Shaping a nanobody against a YlxR family protein

The surface we are looking at is mostly helical, with a strand and some loops along its edge, and it mixes charged and amide side chains with hydrophobic ones. It belongs to a YlxR family protein from Mycoplasmoides pirum, and our binder is a nanobody. All the structures and binding effects here are computed predictions, so they may be mistaken.

The target sequence: MMKNSVLSYRMCVVTKKHFLKKELIRIVLKPNKEQVLVDWNQSELGRGLYLQKNKEIIEKFFNKKIITKIFKINLSNANYEFLKNELSNIKI

The starting nanobody: QVQLVESGGGLVQAGGSLRLSCAASGSTFSTYSMGWYRQAPGKERELVAAISGKDGSTYYADSVKGRFTISRDNAKNTVYLQMNSLKPEDTAVYYCAAYRFSSFESYWGQGTQVTVSS

In silico complex, binder last:
């Protein structure tokens, strides 16, 4: 298998450090500005945030309410809780 | 520990309705938020609807808004998904999930097949 030579970097919103896009989790605000999803395939339309695949960083991401601060929306508890559920199943 | 069992799936014609149920066994059902996911062949599992155990707020994917309704009955330890105006693209295995906010604990059912024929 050939090594992947195409590199695209993004900043982790928690640590401000840069990583290969494929090494990061993308969180997306859909164009309707009402829904926030984990974008596993990094293919969803909308404004994205990126974070490192690290339990402590993920916990800090939620505790600091970064989604609300950056996207300027108030998520329902149901949406927020199931974003956490999505990330609790990551093999880190 | 929570066990989740889905029921109510089946074959239905487009435009029809189905009601899915997810019975939870174990203590502390009211401390869990409940959700329905679906996965069609070759696609990623997607969150369809959710209801918070904390405040009863709901979430719906855009593809199902206005057609699907999630509800819960804490006395029966059951969560429901009423699916109206079904379309062939709703064909999937539907999974019930339970999530406890404070501990990152999640539990999943084995799924129930929903098939919508044109």
């Amino acid at each position: 298998m050939m090594k992947n030579s195409v590199l695209s970097y993004r900043m982790c919103v928690v640590t401000k450090k840069h990583f290969l896009k494929k090494e990061l989790i993308r969180i997306v605000l859909k164009p309707n500005k009402e829904q926030v999803l984990v974008d596993w395939n990094q293919s969803e339309l909308g404004r994205g945030l990126y974070l490192q695949k690290n339990k402590e960083i993920i916990e800090k991401f939620f505790n600091k309410k970064i989604i609300t601060k950056i996207f300027k929306i108030n998520l329902s508890n149901a949406n927020y809780e199931f974003l956490k559920n999505e990330l609790s199943n990551i093999k880190i | 520990q929570v066990q989740l069992v889905e029921s109510g799936g089946g074959l239905v014609q487009a435009g029809g309705s189905l009601r899915l149920s997810c019975a939870a066994s174990g203590s502390t059902f009211s401390t869990y938020s409940m959700g329905w996911y679906r996965q069609a062949p070759g696609k990623e599992r997607e969150l369809v609807a959710a209801i918070s155990g904390k405040d009863g707020s709901t979430y719906y994917a855009d593809s199902v808004k206005g057609r699907f309704t999630i509800s819960r009955d804490n006395a029966k330890n059951t969560v429901y998904l009423q699916m109206n105006s079904l379309k062939p693209e709703d064909t999937a295995v539907y999974y019930c999930a339970a999530y406890r906010f404070s501990s990152f604990e999640s539990y999943w059912g084995q799924g129930t097949q929903v098939t919508v024929s044109s």

Numbering runs sequentially along each chain, without an antibody scheme. At the outset, CDR1 and CDR2 meet the target helix around Ala78, Glu81 and Phe82, while CDR3 follows that helix to Asn89 and reaches Glu59 on another. Substitutions are always in the nanobody, and the partners I name for them are on the target. Each design is built from the current lead and compared with it.

We begin in CDR3, with phenylalanine in place of Tyr99, which rests against the target's Glu81, Phe82, Lys84 and Asn85. The score is essentially unchanged, and the starting design remains the current lead. The ring keeps the same neighbours, so the hydroxyl appears dispensable, although hydrogen bonds to the target's Asn41 and Gln35 disappear elsewhere.

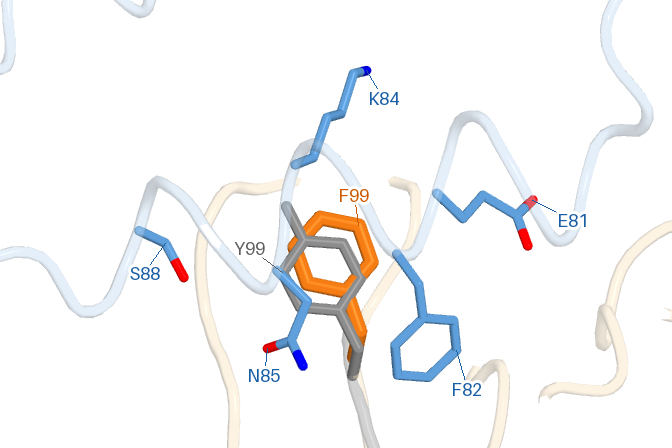
Phenylalanine in place of Tyr99 near Glu81, Phe82, Lys84 and Asn85, with the old side chain gray, the new one orange and target residues blue. Here and below, any dashes link polar atoms that lie close in one sampled model; the text counts only contacts that most of the models share.

In CDR1, Ser33 hydrogen-bonds to the target's Glu81 and touches Phe82. With arginine in its place, the nanobody is predicted to bind much more weakly. No reliable pose emerges. A positive charge could complement the glutamate, but arginine is probably too long for this spot.

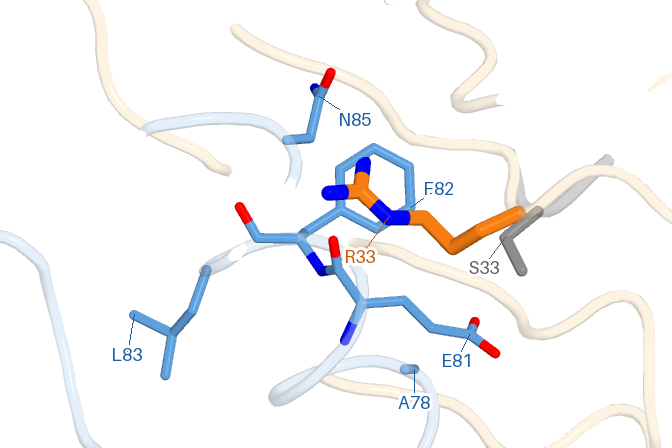
Arginine in place of Ser33, laid onto the earlier pose near Glu81, Phe82 and Asn85.

Now take phenylalanine in place of Tyr59 in CDR2, together with leucine in place of Ser103 in CDR3. The tyrosine hydrogen-bonds to the target's Gln35 and lies against Ala78 and Asn79; the serine has no lasting partner. This design is far inferior by the score. Its placement on the target is uncertain, and we cannot assign the loss to either substitution.

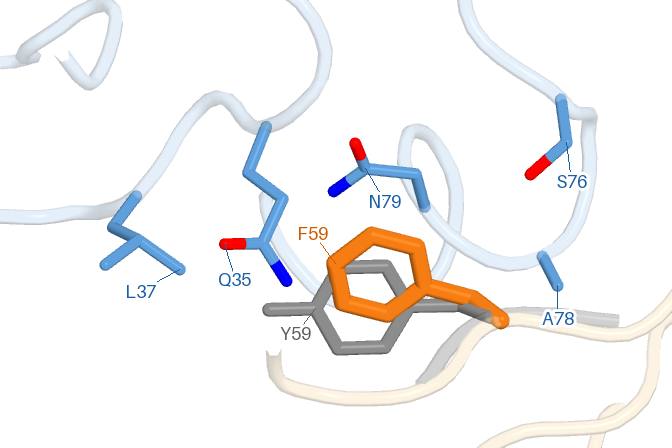
Phenylalanine in place of Tyr59, laid onto the earlier pose near Gln35, Ala78 and Asn79.

Next comes asparagine in place of Ser33, with phenylalanine in place of Tyr99. Both old residues contact the target's Glu81 and Phe82. The pair is predicted to bind more tightly and becomes the current lead, so both substitutions carry forward. Asn33 hydrogen-bonds to Glu81 and Asn85, and the pose shifts. Phe99 now sits against Asn85 and Ser88, and the binder's Phe101 and Phe104 reach the target's Ile58. The target's Phe82 gains the binder's Tyr59 as a neighbour while losing Tyr37 and Ala50. Since Phe99 alone made no real difference, the gain probably comes from adding the asparagine, whose short amide can both donate and accept hydrogen bonds.

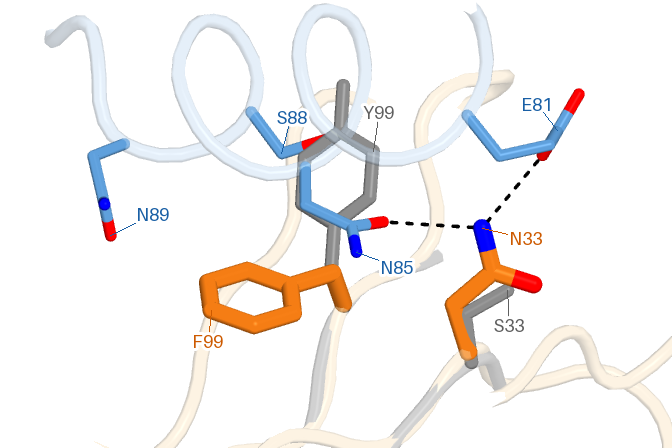
Asparagine in place of Ser33 and phenylalanine in place of Tyr99 near Glu81, Asn85 and Ser88, with the old binder laid onto the new pose.

At the end of CDR3, we try tyrosine in place of Ser106, which nestles against the target's Asn89 and hydrogen-bonds to it. Predicted binding is much weaker. The complex has no dependable pose, perhaps because a large ring cannot reproduce the close approach of a serine hydroxyl.

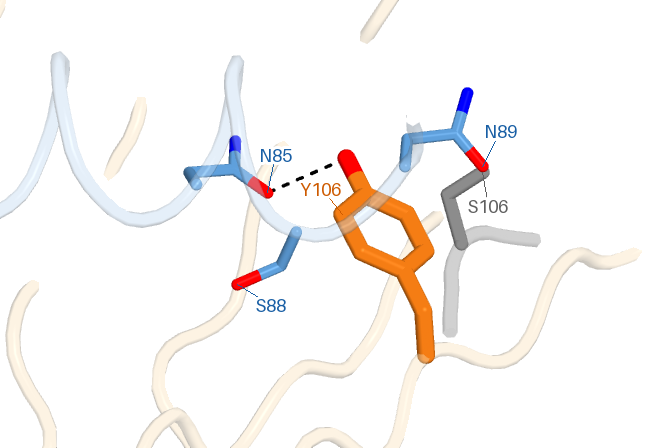
Tyrosine in place of Ser106 near Asn85, Ser88 and Asn89.

What about histidine in place of Asn33, the residue bridging the target's Glu81 and Asn85? By the score, it is far inferior. There is no trustworthy pose to inspect. Histidine can form hydrogen bonds too, but its failure alongside arginine's suggests that this position needs a compact side chain.

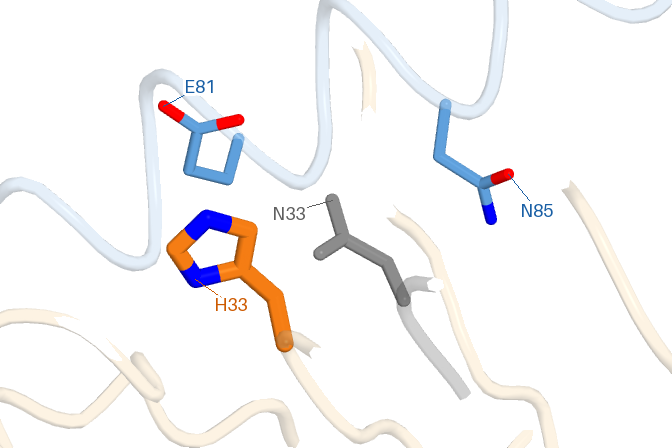
Histidine in place of Asn33 near Glu81 and Asn85.

Phe101 in CDR3 lies among the target's Ile58, Glu59, Phe62 and Lys84. Putting tyrosine in its place gives a design predicted to bind much more weakly. The ring loses touch with Glu59 but keeps the rest, and the binder's Phe104 picks up Leu87. Those small changes hardly explain so large a drop; possibly the hydroxyl is costly to bury in these largely hydrophobic surroundings.

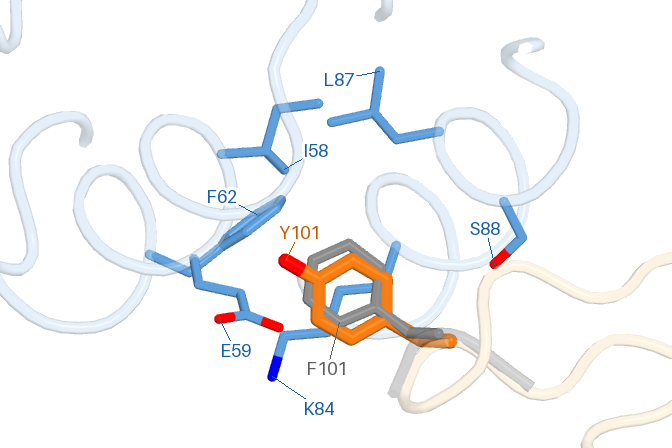
Tyrosine in place of Phe101 near Ile58, Glu59, Phe62 and Lys84.

Back in CDR2, we put valine in place of Tyr59, which now covers the target's Ala78, Asn79 and Phe82. The result is inferior by the score. Valine only grazes Ala78 and Phe82, so a short branched side chain seems unable to cover the surface that a ring does.

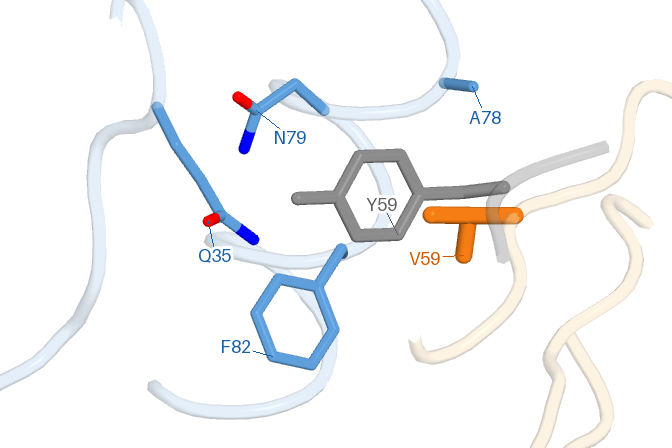
Valine in place of Tyr59 near Ala78, Asn79 and Phe82.

Nearby, Ser52 makes only glancing contact with the target's Glu81. With tyrosine in its place, the design is predicted to bind far more weakly. It finds no convincing pose. A residue with little contact may still have little room around it.

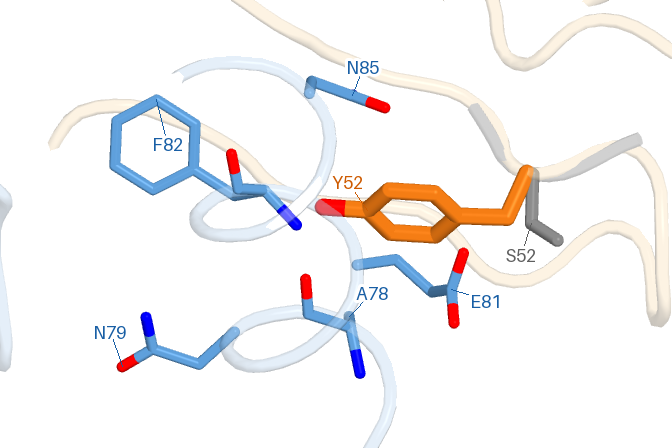
Tyrosine in place of Ser52, laid onto the earlier pose near Ala78, Glu81 and Phe82.

The next design has arginine in place of Ser52 and threonine in place of Ser103. These serines just brush the target's Glu81 and Lys55, respectively. The combination is far inferior by the score, with no well-defined pose. Crowding at position 52 would fit the tyrosine result, but the threonine could also be responsible.

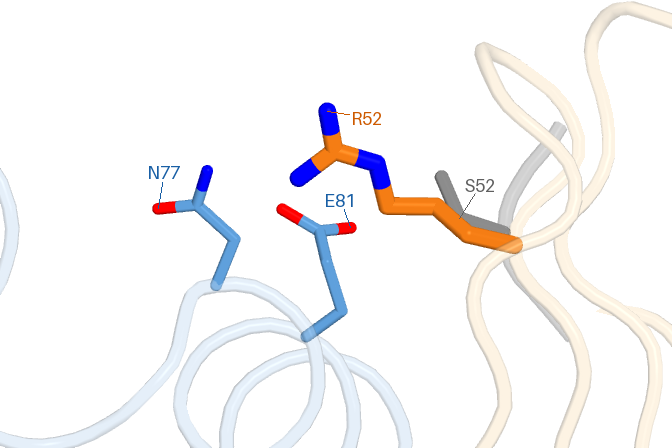
Arginine in place of Ser52 near Asn77 and Glu81.

We then reverse a charge in CDR3, with arginine in place of Glu105, which scarcely reaches the target's Ser88. Much weaker binding is predicted, and the pose becomes uncertain. So faint a contact does not explain this, though the glutamate might support the shape of its own loop.

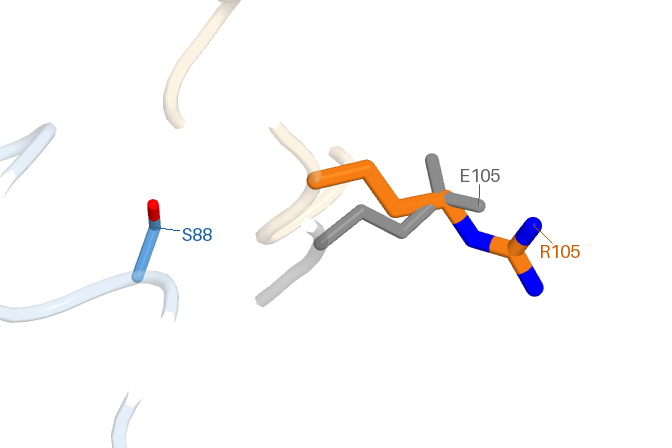
Arginine in place of Glu105 near Ser88.

Arg100, also in CDR3, likewise only skims the target's Ser88. Tyrosine in its place proves inferior by the score. The new ring is just as peripheral, but the binder's Ser106 no longer nestles against Asn89, and its Phe104 gains Leu87. The cost may therefore be indirect, through a small rearrangement of the loop.

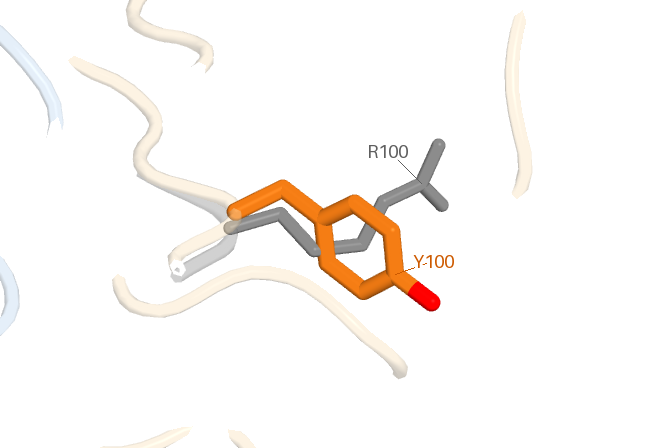
Tyrosine in place of Arg100, with no target residue close enough to be drawn.

Now consider isoleucine in place of Phe99, whose ring rests on the target's Asn85 and Ser88. This nanobody is predicted to bind much more weakly, and it cannot be placed with confidence. Tyrosine and phenylalanine both serve here, which suggests that a flat ring matters more than hydrophobicity alone.

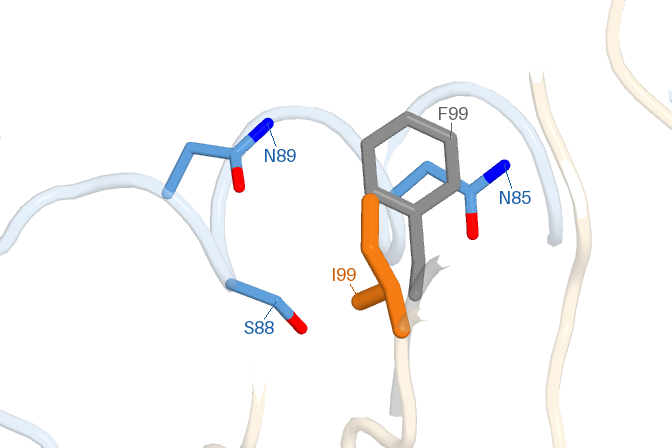
Isoleucine in place of Phe99 near Asn85, Ser88 and Asn89.

We return to phenylalanine in place of Tyr59, this time by itself. In the current lead, the tyrosine contacts the target's Ala78, Asn79 and Phe82, with no hydrogen bond to Gln35. The design is superior by the score, and Phe59 carries forward in the new current lead. The ring keeps those neighbours and adds Gln35 and Leu37, while the backbone of the binder's Tyr60 regains a hydrogen bond to Gln35. Shedding an unpaired hydroxyl plausibly lets the ring settle closer. The earlier design with this substitution also had Leu103 and lacked Asn33 and Phe99, so either the companion or the background could account for its different outcome.

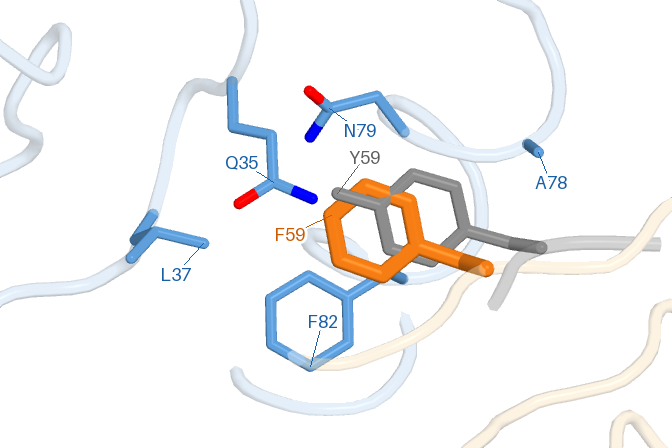
Phenylalanine in place of Tyr59 near Gln35, Leu37, Ala78, Asn79 and Phe82.

Next we combine aspartate in place of Ser52 with glutamine in place of Ser106. The first serine grazes the target's Glu81, and the second hydrogen-bonds to Asn89. Together they are predicted to bind far more weakly. Asp52 brings a negative charge close to Glu81. Gln106 hydrogen-bonds to Ser88 and the backbone of Asn85 instead of Asn89, and the binder's Trp108 and Tyr60 lose their hydrogen bonds to Asn89 and Gln35. Both repulsion and the disturbed bonding are plausible causes, and we cannot separate them.

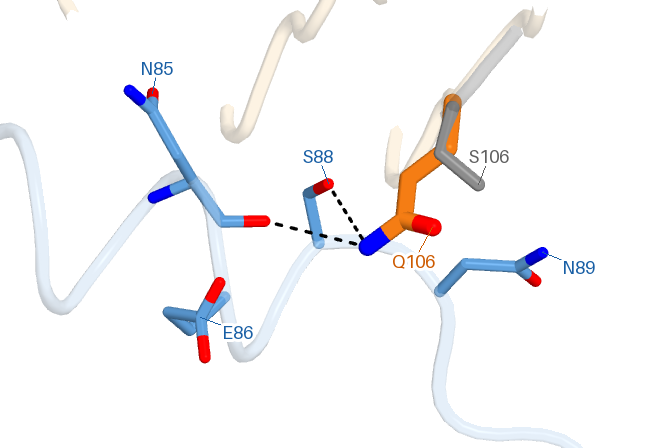
Glutamine in place of Ser106 near Asn85, Ser88 and Asn89.

Tyrosine in place of Ser106 comes up again, now with Phe59 present and the serine still bonded to the target's Asn89. The score marks it inferior to the current lead. This time there is a pose to read: the ring lies against Ser88 and Asn89, but the hydrogen bond is gone. Extra contact apparently does not repay that loss.

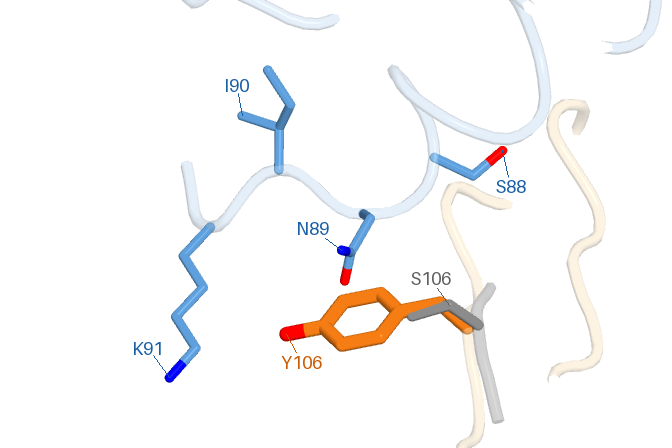
Tyrosine in place of Ser106 near Ser88, Asn89 and Ile90.

Within CDR3, we pair leucine in place of Phe99 with tyrosine in place of Phe104. Phe99 contacts the target's Asn85 and Ser88, while Phe104 lies across Lys55, Ile58 and Glu59. Binding is predicted to be much weaker, and no credible pose appears. Losing the ring at 99 would echo the isoleucine result, but the added hydroxyl at 104 may also contribute.

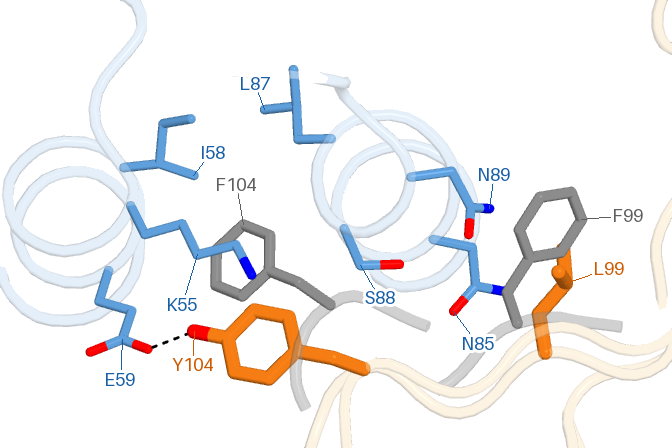
Leucine in place of Phe99 and tyrosine in place of Phe104 near Lys55, Ile58, Glu59, Asn85 and Ser88.

Another pairing puts tyrosine in place of Lys54 in CDR2 and tryptophan in place of Phe101. The lysine hardly reaches the target's Glu81; the phenylalanine sits among Ile58, Glu59, Phe62 and Lys84, with its backbone hydrogen-bonded to Ser88. This design is far inferior by the score. Tyr54 finds no stable partner. Trp101 adds Leu87 but loses the backbone bond, and the binder's Phe104 trades Ile58 for Ser88. The larger ring may displace the loop, although removing the lysine could matter as well.

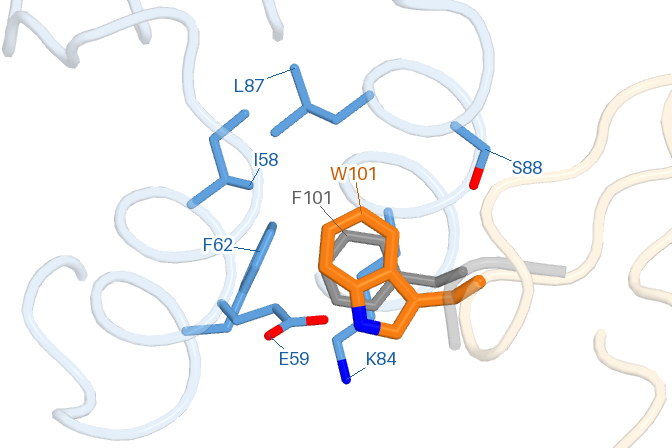
Tryptophan in place of Phe101 near Ile58, Phe62, Lys84, Leu87 and Ser88.

The best design overall therefore carries Asn33, Phe59 and Phe99. It is predicted to bind much more tightly than the starting nanobody, and its interface is modelled with confidence.

Its sequence: QVQLVESGGGLVQAGGSLRLSCAASGSTFSTYNMGWYRQAPGKERELVAAISGKDGSTFYADSVKGRFTISRDNAKNTVYLQMNSLKPEDTAVYYCAAFRFSSFESYWGQGTQVTVSS

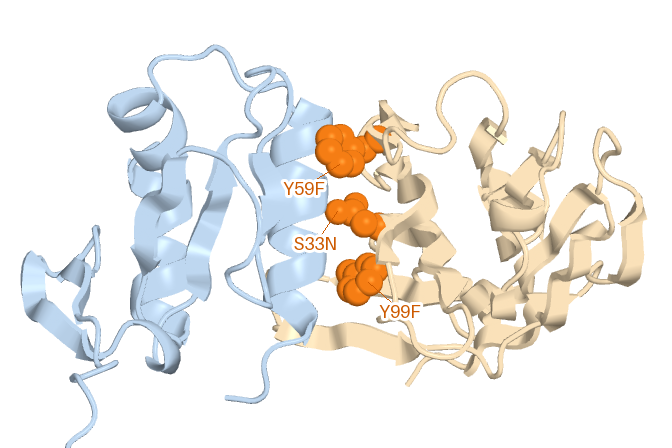
The whole final complex, with the target pale blue, the binder pale orange and the side chains that differ from the start as orange spheres.

So what does this target want? The predictions favor compact polar groups facing its exposed helix: asparagine at binder position 33 for the target's Glu81 and Asn85, and serine at 106 for Asn89. Around these they favor aromatic rings, with phenylalanine at 59 spanning Leu37, Ala78 and Phe82, a ring at 99 over Asn85 and Ser88, and phenylalanine at 101 against Ile58 and Phe62. The binder's Phe104 extends that contact, though it is never varied alone. The framework helps too, with Tyr37, Leu47, Tyr60 and Trp108 meeting the target's Glu86, Phe82, Gln35 and Asn89, respectively.

The predictions argue against bulky side chains at binder positions 33, 52 and 106, aliphatic replacements for the rings at 59 and 99, a hydroxyl on the ring at 101 and, less certainly, a negative charge beside the target's Glu81. They also favor keeping the binder's Arg100 and Glu105, even though both make so little contact with the target.